# Reading an antibody–profilin interface, swap by swap

The target, the actin-binding protein profilin: MSWQGYVDEQLVGTGNITAAVIIGAADGSTWATSKNWTLKGGEGAGIVALYKNPADSFAKGITAGGVKYMAIKADDRSIYGKKGATGIVVVKTTQCIIIGYYDETKQPGNAAVVCEKLGDYLIENGY

The starting antibody Fv: VH: EVQLVESGGGLVQPKGSLKLSCAASGFTFSNSIMNWVRQAPGKGLEWVARISLKSNSYVTYYADSVKDRFTISRDDSQSMLYLQMNNLKTEDTAMYYCVRQFFDYWGQGTSVTVSS VL: DIQMTQSPASLSASVGETVTITCRASGNVRYNLAWFQQKQGKSPQLLVYNLYFLADGVPSRFSGSGSGTQYSLKINSLQPEDFGSYYCQHSNKSSGTFGGGTKLEIK

Folding the sequences together gives this model.
Amino acid sequence: MSWQGYVDEQLVGTGNITAAVIIGAADGSTWATSKNWTLKGGEGAGIVALYKNPADSFAKGITAGGVKYMAIKADDRSIYGKKGATGIVVVKTTQCIIIGYYDETKQPGNAAVVCEKLGDYLIENGY
Amino acid sequence: EVQLVESGGGLVQPKGSLKLSCAASGFTFSNSIMNWVRQAPGKGLEWVARISLKSNSYVTYYADSVKDRFTISRDDSQSMLYLQMNNLKTEDTAMYYCVRQFFDYWGQGTSVTVSS
Amino acid sequence: DIQMTQSPASLSASVGETVTITCRASGNVRYNLAWFQQKQGKSPQLLVYNLYFLADGVPSRFSGSGSGTQYSLKINSLQPEDFGSYYCQHSNKSSGTFGGGTKLEIK
């Protein structure tokens, strides 16, 4: 399956994620992105930089798609952000970072499970 | 359109060497873990080798049957995958396929025959 | 490494029949199971990935299933283009083990 297939089928196609992006963990470059949602210039690199000291997310927030989210969880693997009833789930693997956006129609916990499961799968396959 | 085109196969004597090449196009090669898979005449598929990305220091993995004889490598600037095969044996006779992770695109293969 | 034992080794069936090909794993594959089709003289093609998802362009008469150590590929209402060889595969970061294959022949 292509990187676009993982975004469209394994993330958005589950019904638990509204939009998604996969970026490279080294430089934040976009590997694939869903329709009608994308990272703005510099946001990929900004997310990569947060993983240098994940706790900085609580002070700086996480900016994706032009929106700044308030961090509610941040560690070496996962950074979760919220803005009202919407939010993002950011999961780092060895080679890439999964970013799932969920709108108010989704359950944040279900969105997190979907992103974390894909993260496990990618790590198991060398990403 | 994704394409993987293998070359460099041929007839070689036992204990000889051969280097296979695979030219990739239609996707970002440097973001894809790459594999070699082989198929002996009339037999099933056998995974041979894998090479990771630059960001993971190009870590490599090999099937036990080829370990220490084969070396997988890549050139991301030219979108090329290679398989250096040394100390070849008759059981290495096979069609060799260049394959993208997650095995969604396969090349047409290049044939290697190891015979005295 | 996880070994994949595929059965049957060969299978004869008529157009319109439903067939099932089985793959048994020596350990837990955790959804990392794929099915491939190979027609005579051609490269293998991905049919099913992550246990039950169809690859692009694969007809809905194909389905994957299974759990634990036993997995199946089911082909409903066989068509003439479905005859050929089928392989299951488990892949992880350090290997990509294939089953021994099943040759599906026209009866």
């Amino acid at each position: 399956m292509s990187w676009q297939g993982y975004v469209d089928e394994q993330l958005v196609g589950t019904g638990n994620i509204t939009a998604a992006v996969i970026i490279g963990a080294a430089d934040g470059s976009t590997w694939a992105t869903s329709k009608n949602w994308t990272l703005k210039g510099g946001e990929g690199a900004g997310i990569v930089a947060l993983y240098k000291n994940p706790a900085d997310s609580f002070a700086k927030g996480i900016t994706a798609g032009g929106v700044k989210y308030m961090a509610i969880k941040a560690d070496d693997r996962s950074i979760y952000g919220k803005k009202g009833a919407t939010g993002i789930v950011v999961v780092k693997t060895t080679q890439c970072i999964i970013i799932g956006y969920y709108d108010e129609t989704k359950q944040p916990g279900n969105a997190a499970v979907v992103c974390e499961k894909l993260g496990d799968y990618l790590i198991e396959n060398g990403y | 359109e994704v394409q993987l085109v293998e070359s460099g196969g041929g007839l070689v004597q036992p204990k000889g060497s051969l280097k296979l090449s695979c030219a990739a196009s239609g996707f970002t090669f440097s973001n894809s873990i790459m594999n070699w898979v082989r198929q002996a005449p009339g037999k099933g598929l056998e995974w041979v080798a894998r090479i990771s990305l630059k960001s993971n220091s190009y870590v490599t993995y090999y099937a036990d049957s080829v370990k220490d004889r084969f070396t997988i490598s890549r050139d991301d600037s030219q979108s090329m995958l290679y398989l250096q095969m040394n100390n070849l044996k008759t059981e290495d006779t096979a069609m060799y396929y260049c394959v993208r992770q997650f095995f969604d695109y396969w090349g047409q293969g290049t044939s290697v025959t190891v015979s005295s | 490494d996880i070994q994949m034992t595929q059965s049957p080794a060969s299978l004869s069936a008529s157009v319109g029949e439903t067939v099932t090909i089985t793959c048994r794993a020596s350990g837990n594959v955790r959804y990392n199971l794929a099915w491939f089709q190979q027609k005579q003289g051609k490269s293998p093609q991905l049919l099913v990935y992550n246990l039950y998802f169809l690859a692009d362009g694969v007809p809905s008469r194909f389905s994957g299933s299974g759990s634990g150590t036993q997995y199946s590929l089911k082909i409903n209402s066989l068509q003439p283009e479905d005859f050929g060889s089928y392989y299951c595969q488990h892949s992880n970061k350090s290997s990509g083990t294939f089953g021994g294959g099943t040759k599906l022949e026209i009866k």

The site joins profilin's N-terminal region (M1 to Q10) to its C-terminal helix and tail (K117 to Y127), with W31 and Q95 alongside. It offers aromatic rings, acidic side chains and backbone groups as partners.

Every structure and verdict here is a model's computed view of the interface, and none comes from an experiment. Numbering runs sequentially along each chain and follows no antibody scheme. Each mutant is compared with the parent, the best design so far.

## 1. Heavy-chain L53R and light-chain N50S

What happens when a leucine becomes charged and an asparagine shrinks?

Prediction: The modelled interface deteriorates sharply. In the parent, heavy-chain L53 lies against profilin's W31, Q95 and Y127, while light-chain N50 touches and hydrogen-bonds to profilin's Y121. The mutant cannot be placed reliably. A charge among aromatic rings may be costly, or serine may fall short; the pair does not tell us which.

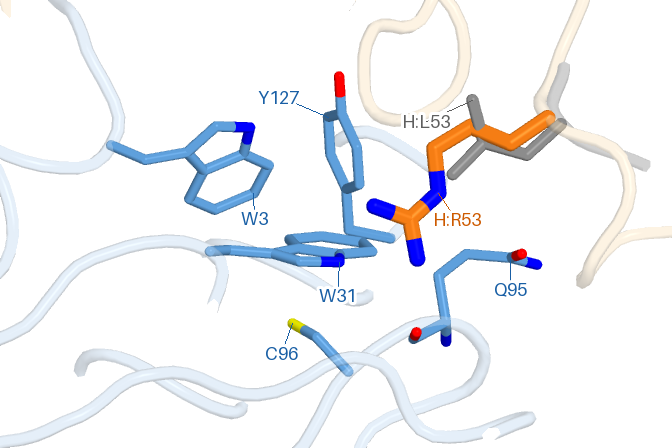
Heavy-chain L53R laid onto the parent's pose, with the old side chain gray, the new one orange, and profilin's W3, W31, Q95, C96 and Y127 blue. Only one of the repeated predictions is pictured each time, with dashes for its possible hydrogen bonds; some don't hold up in repeat predictions, and the text doesn't count them.

## 2. Heavy-chain I33G

Can this CDR-H1 position do without a side chain?

Prediction: Binding is far less likely, by the model. The isoleucine rests on profilin's G126 and Y127, and its backbone hydrogen-bonds to Y127. Glycine could offer that same bond, yet no dependable pose emerges, suggesting that the tail needs nonpolar support or that the loop becomes too flexible.

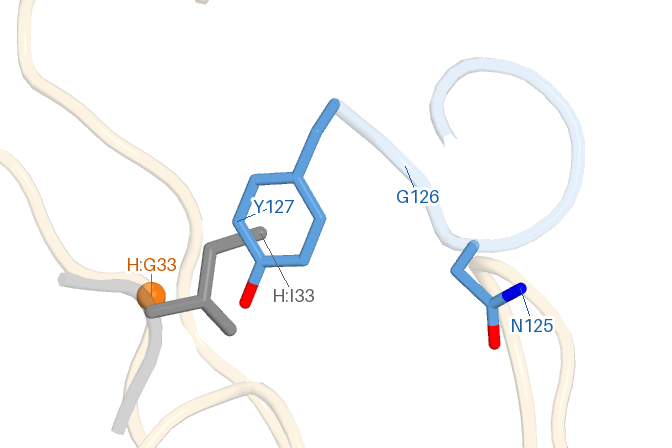
Heavy-chain I33G beside profilin's N125, G126 and Y127.

## 3. Heavy-chain S52N

What does an amide do in place of a hydroxyl in CDR-H2?

Prediction: The modelled interface improves. Serine has no stable target contact, whereas asparagine hydrogen-bonds to the backbone of profilin's G126. Its longer reach probably helps secure the tail, although heavy-chain D104 loses a bond to the backbone of profilin's S2. This mutant becomes the parent.

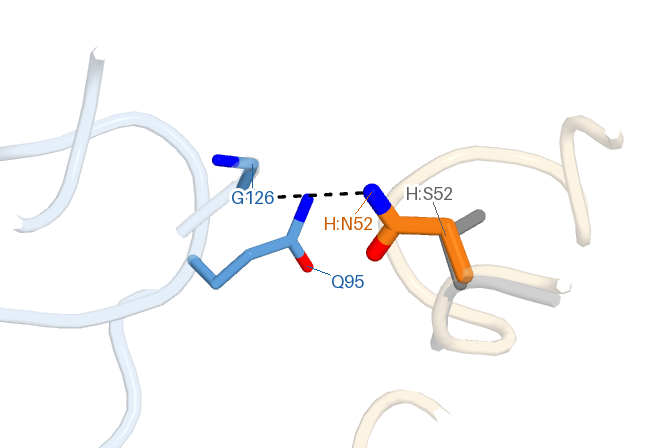
Heavy-chain S52N with profilin's Q95 and G126.

## 4. Heavy-chain N56Q and F102W

Suppose two side chains grow while keeping their chemical character: what follows?

Prediction: The pair is expected to reduce affinity greatly. Glutamine keeps the asparagine's contact with profilin's Q95 and adds T94. Tryptophan keeps the phenylalanine's target neighbours, Y6, Y121, L122, N125 and Y127, and adds M1. These contacts do not explain the loss. The larger ring may fit poorly, but neither swap is tested alone.

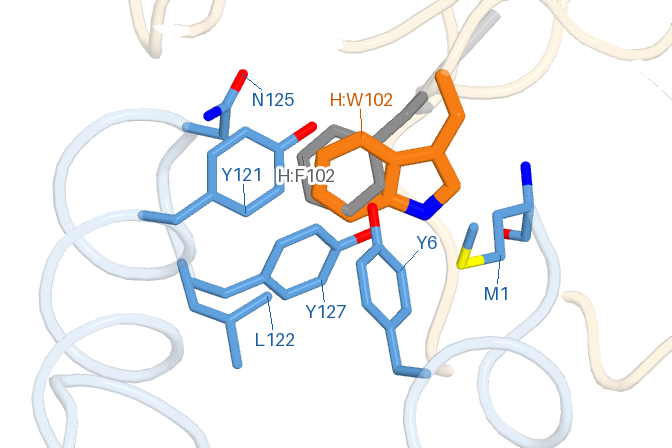
Heavy-chain F102W among profilin's M1, Y6, Y121, L122, N125 and Y127.

## 5. Light-chain D56N

Does removing a negative charge from CDR-L2 matter?

Prediction: The swap is predicted to be neutral. Aspartate sits near profilin's similarly charged E9; asparagine removes that pairing and finds no lasting partner. Elsewhere, heavy-chain Q101 and light-chain Y49 gain hydrogen bonds, and heavy-chain F102 trades profilin's N125 for W3. The repulsion seems to cost little, and the parent stays.

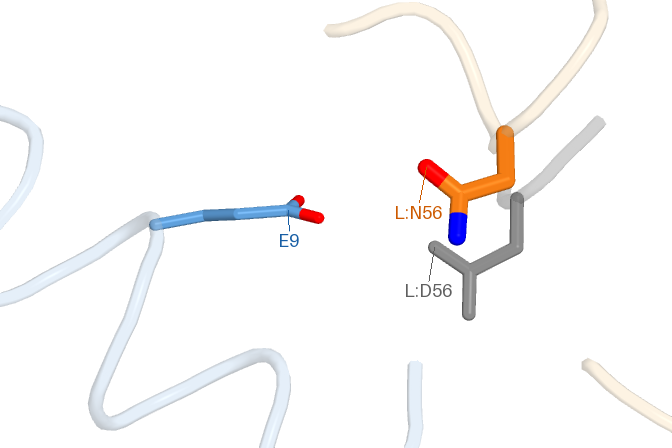
Light-chain D56N near profilin's E9.

## 6. Heavy-chain I33V and F102K

How about trimming the isoleucine while replacing the phenylalanine with lysine?

Prediction: Predicted binding is greatly reduced. The model finds no trustworthy arrangement, so the new contacts are unknown. Lysine would bring a charge among profilin's Y6, Y121, L122 and Y127, and valine would cover less of the tail. Either could contribute.

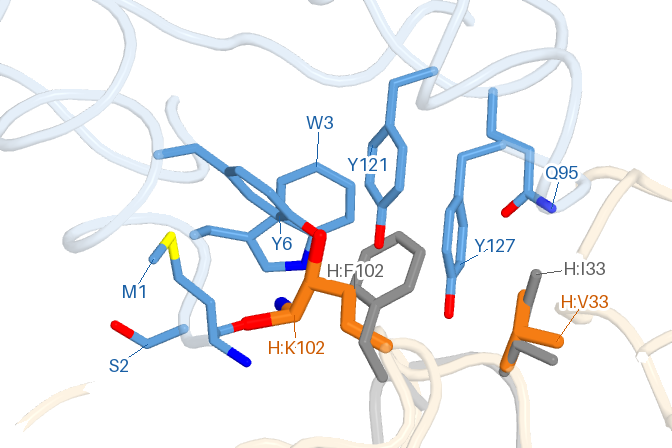
Heavy-chain F102K and I33V with profilin's M1, S2, W3, Y6, Q95, Y121 and Y127.

## 7. Heavy-chain N52S and D104E

What if serine returns to CDR-H2 while an acid in CDR-H3 lengthens?

Prediction: The combination is predicted to be deleterious. Serine gives up the bond to the backbone of profilin's G126. Glutamate, like aspartate, touches profilin's M1 and bonds to its backbone. Given mutant 3, losing the asparagine is the likelier cause.

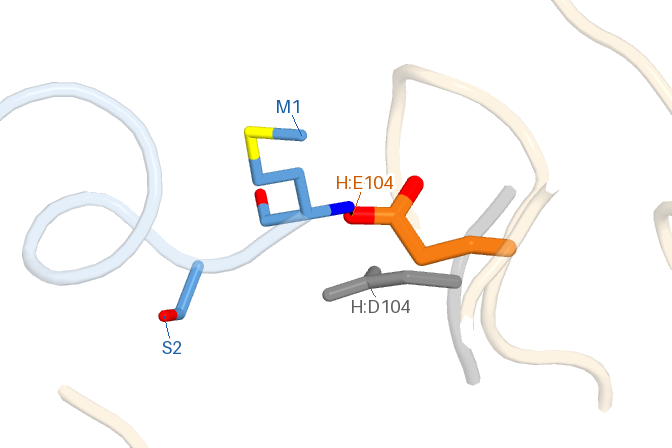
Heavy-chain D104E beside profilin's M1 and S2.

## 8. Light-chain D56E

What comes of keeping this charge on a longer side chain?

Prediction: Predicted binding is essentially unchanged. Glutamate no longer stays close to profilin's E9, and heavy-chain D104 regains its bond to the backbone of profilin's S2. Again, separating the like charges brings no evident benefit.

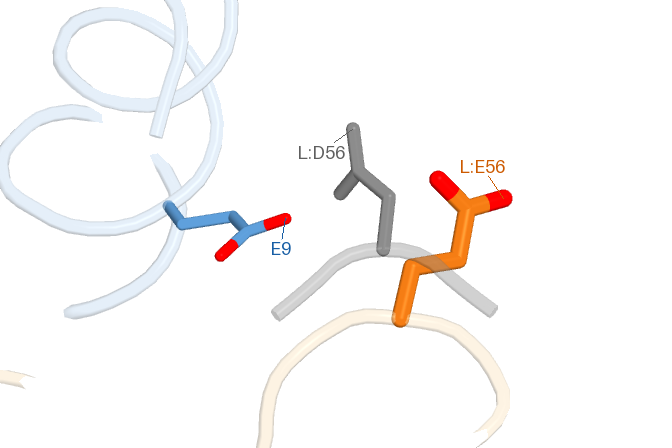
Light-chain D56E with profilin's E9.

## 9. Light-chain Y31R

How does an arginine fare in CDR-L1?

Prediction: The modelled interface holds level. Neither the tyrosine nor the arginine makes a persistent target contact here. Profilin's C-terminal helix carries acids, but a positive charge presumably needs the right placement to use them.

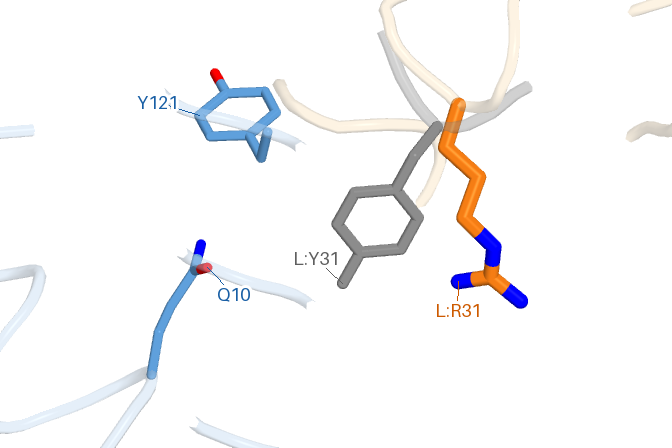
Light-chain Y31R with profilin's Q10 and Y121.

## 10. Heavy-chain F102Y

How much difference can one hydroxyl make?

Prediction: This swap is predicted to be strongly deleterious. Phenylalanine nestles among profilin's Y6, Y121, L122, N125 and Y127; with tyrosine, the model cannot settle on a complex. The pocket probably lacks room or a bonding partner for the hydroxyl. This time the loss belongs to this position alone.

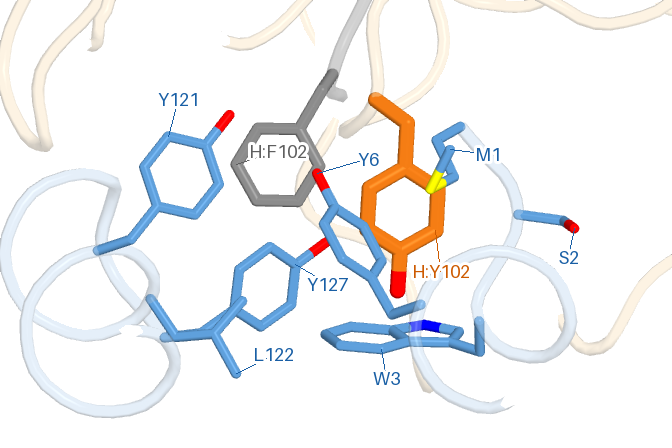
Heavy-chain F102Y laid onto the parent's pose, among profilin's M1, S2, W3, Y6, Y121, L122 and Y127.

## 11. Light-chain N32T

Can threonine stand in for this asparagine?

Prediction: Binding is about as likely as before, by the model. Asparagine touches profilin's Y121 and hydrogen-bonds to E124 and N125, while threonine only leans on E124. Light-chain N50 also loses its bond to profilin's Y121, but light-chain Y31 now meets that ring, perhaps compensating.

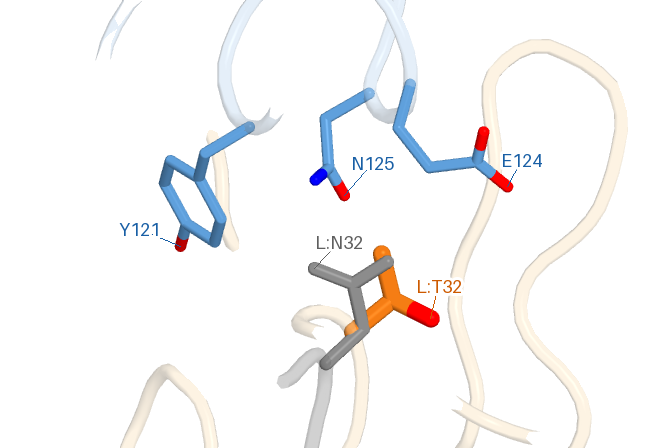
Light-chain N32T facing profilin's Y121, E124 and N125.

## 12. Heavy-chain N56G and light-chain N32G

What happens when an asparagine in each chain becomes glycine?

Prediction: Together they are expected to enhance affinity. Heavy-chain N56 rests against profilin's Q95, whereas G56 hydrogen-bonds to it through the backbone, possibly because glycine allows a different turn.

Light-chain G32 gives up the asparagine's bonds and only grazes profilin's Y121 and N125, and light-chain N50 loses its bond to Y121. Meanwhile, light-chain Y31 settles against profilin's D120 and Y121, and light-chain Y49 against profilin's Y6. This mutant alone cannot apportion the credit. Both swaps pass into the new parent.

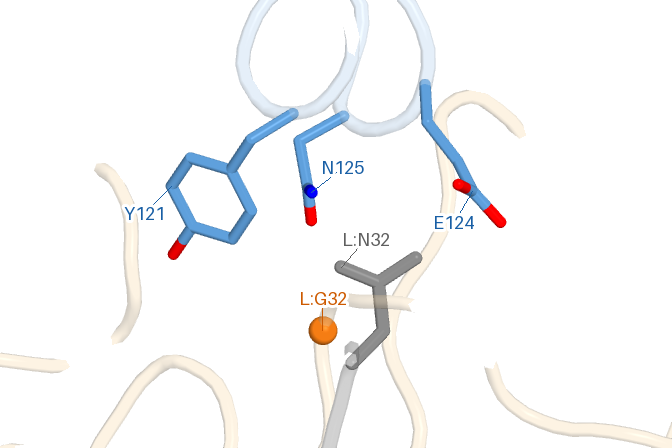
Light-chain N32G beside profilin's Y121, E124 and N125.

## 13. Heavy-chain N31H and light-chain G32N

What if histidine enters CDR-H1 as the light-chain asparagine returns?

Prediction: Expected affinity stays about the same. Histidine reproduces the contacts of heavy-chain N31, bonding through its backbone to profilin's W3 while touching and hydrogen-bonding to profilin's W31. Light-chain N32 and N50 recover their earlier bonds, and light-chain Y31 and Y49 surrender their new contacts. Neither swap is kept.

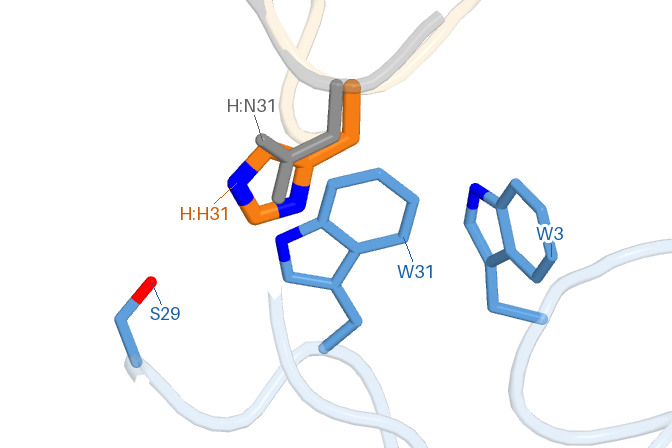
Heavy-chain N31H with profilin's W3, S29 and W31.

## 14. Light-chain G32N

And what does that reversal do by itself?

Prediction: The model rates it neutral. Hydrogen bonds to profilin's Y121, E124 and N125 return, and the added contacts of the light-chain tyrosines disappear. The two arrangements appear roughly equivalent, which points to heavy-chain N56G as the main source of the gain in mutant 12. The parent keeps both glycines.

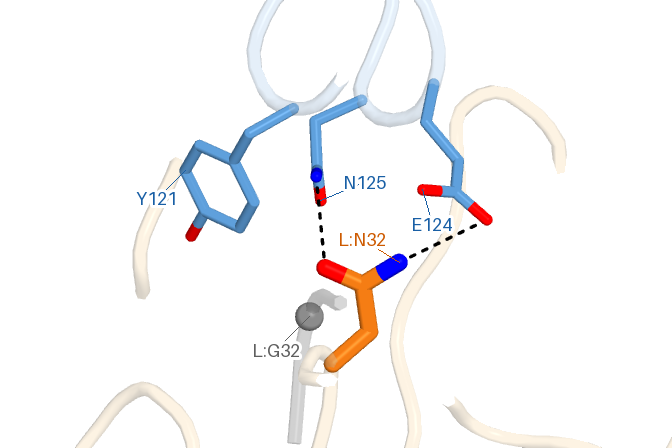
Light-chain G32N facing profilin's Y121, E124 and N125.

## 15. Heavy-chain I33V

Are isoleucine and valine interchangeable here?

Prediction: Predicted binding is reduced. Valine preserves the backbone bond and side-chain contact with profilin's Y127 but no longer reaches G126. The loss is milder than with glycine on an earlier parent, consistent with a need for enough nonpolar bulk to cover the tail.

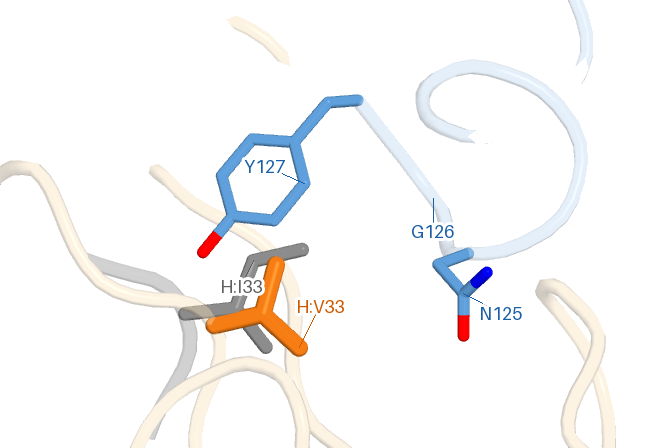
Heavy-chain I33V beside profilin's N125, G126 and Y127.

## 16. Heavy-chain N31H and light-chain K93A

What if the histidine comes with a lysine cut back to alanine?

Prediction: The modelled interface neither improves nor deteriorates appreciably. Histidine again keeps the contacts with profilin's W3 and W31, and heavy-chain N52 gains a bond to profilin's Q95. Light-chain K93 bonds to profilin's E124 backbone to backbone, as does alanine, so the lysine side chain seems dispensable. The parent stands.

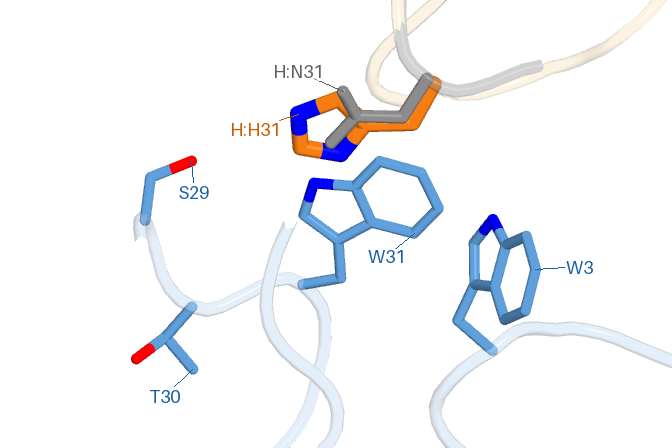
Heavy-chain N31H near profilin's W3, S29, T30 and W31.

## 17. Light-chain D56W

What does a large aromatic ring do in place of this acid?

Prediction: No real change in affinity is expected. Tryptophan removes the like-charge pairing but merely brushes profilin's E9. Elsewhere, heavy-chain N31 shifts a hydrogen bond from profilin's W31 to W3. With asparagine and glutamate also neutral, this light-chain position probably lies on a tolerant rim. The swap is not retained.

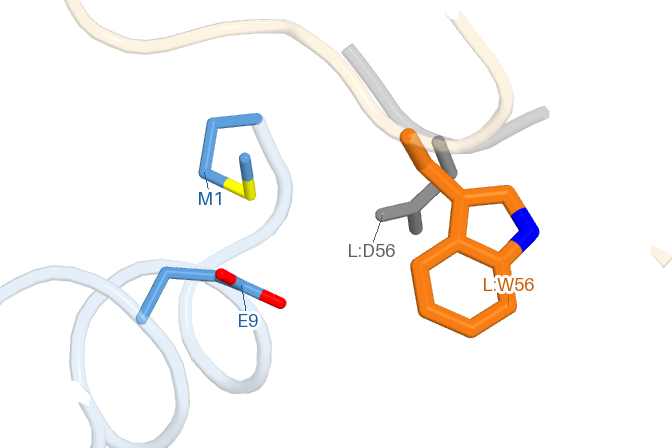
Light-chain D56W with profilin's M1 and E9.

## The resulting design and what profilin asks of it

The best design overall is mutant 12: VH: EVQLVESGGGLVQPKGSLKLSCAASGFTFSNSIMNWVRQAPGKGLEWVARINLKSGSYVTYYADSVKDRFTISRDDSQSMLYLQMNNLKTEDTAMYYCVRQFFDYWGQGTSVTVSS VL: DIQMTQSPASLSASVGETVTITCRASGNVRYGLAWFQQKQGKSPQLLVYNLYFLADGVPSRFSGSGSGTQYSLKINSLQPEDFGSYYCQHSNKSSGTFGGGTKLEIK

It carries heavy-chain S52N and N56G and light-chain N32G. Predicted binding is greatly improved over the start, although the model is only moderately confident of the interface.

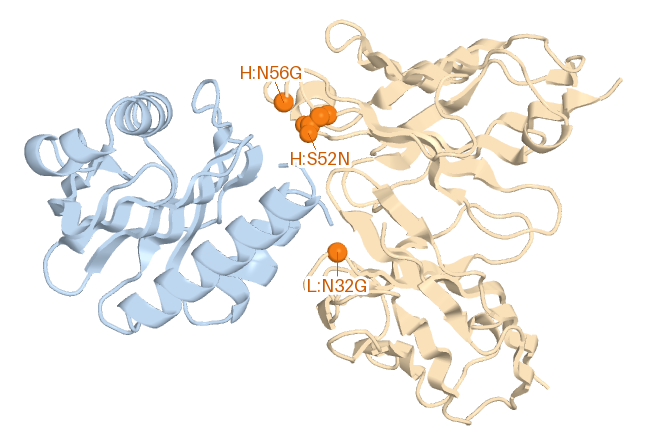
The whole final complex, with profilin pale blue, the antibody pale orange, and side chains that differ from the start as orange spheres.

The predictions favor a closely fitted, nonpolar heavy-chain core: F102 among profilin's aromatic residues and L122, and I33 across the tail at G126 and Y127. Heavy-chain L53, against profilin's W31 and Y127, may belong here too, though it changes only as part of a pair.

Around that core, they favor well-placed hydrogen bonds: heavy-chain N52 reaching the backbone of profilin's G126, and heavy-chain G56 offering its own backbone to profilin's Q95. Heavy-chain position 31 accepts asparagine or histidine. Light-chain positions 31, 32, 56 and 93 tolerate the swaps tried, with no predicted reward for changing charge.

By the model, the things to avoid are shrinking heavy-chain I33 and adding a hydroxyl to heavy-chain F102. Paired swaps also argue, less directly, against a larger ring at heavy-chain position 102, and against a positive charge there or at heavy-chain position 53.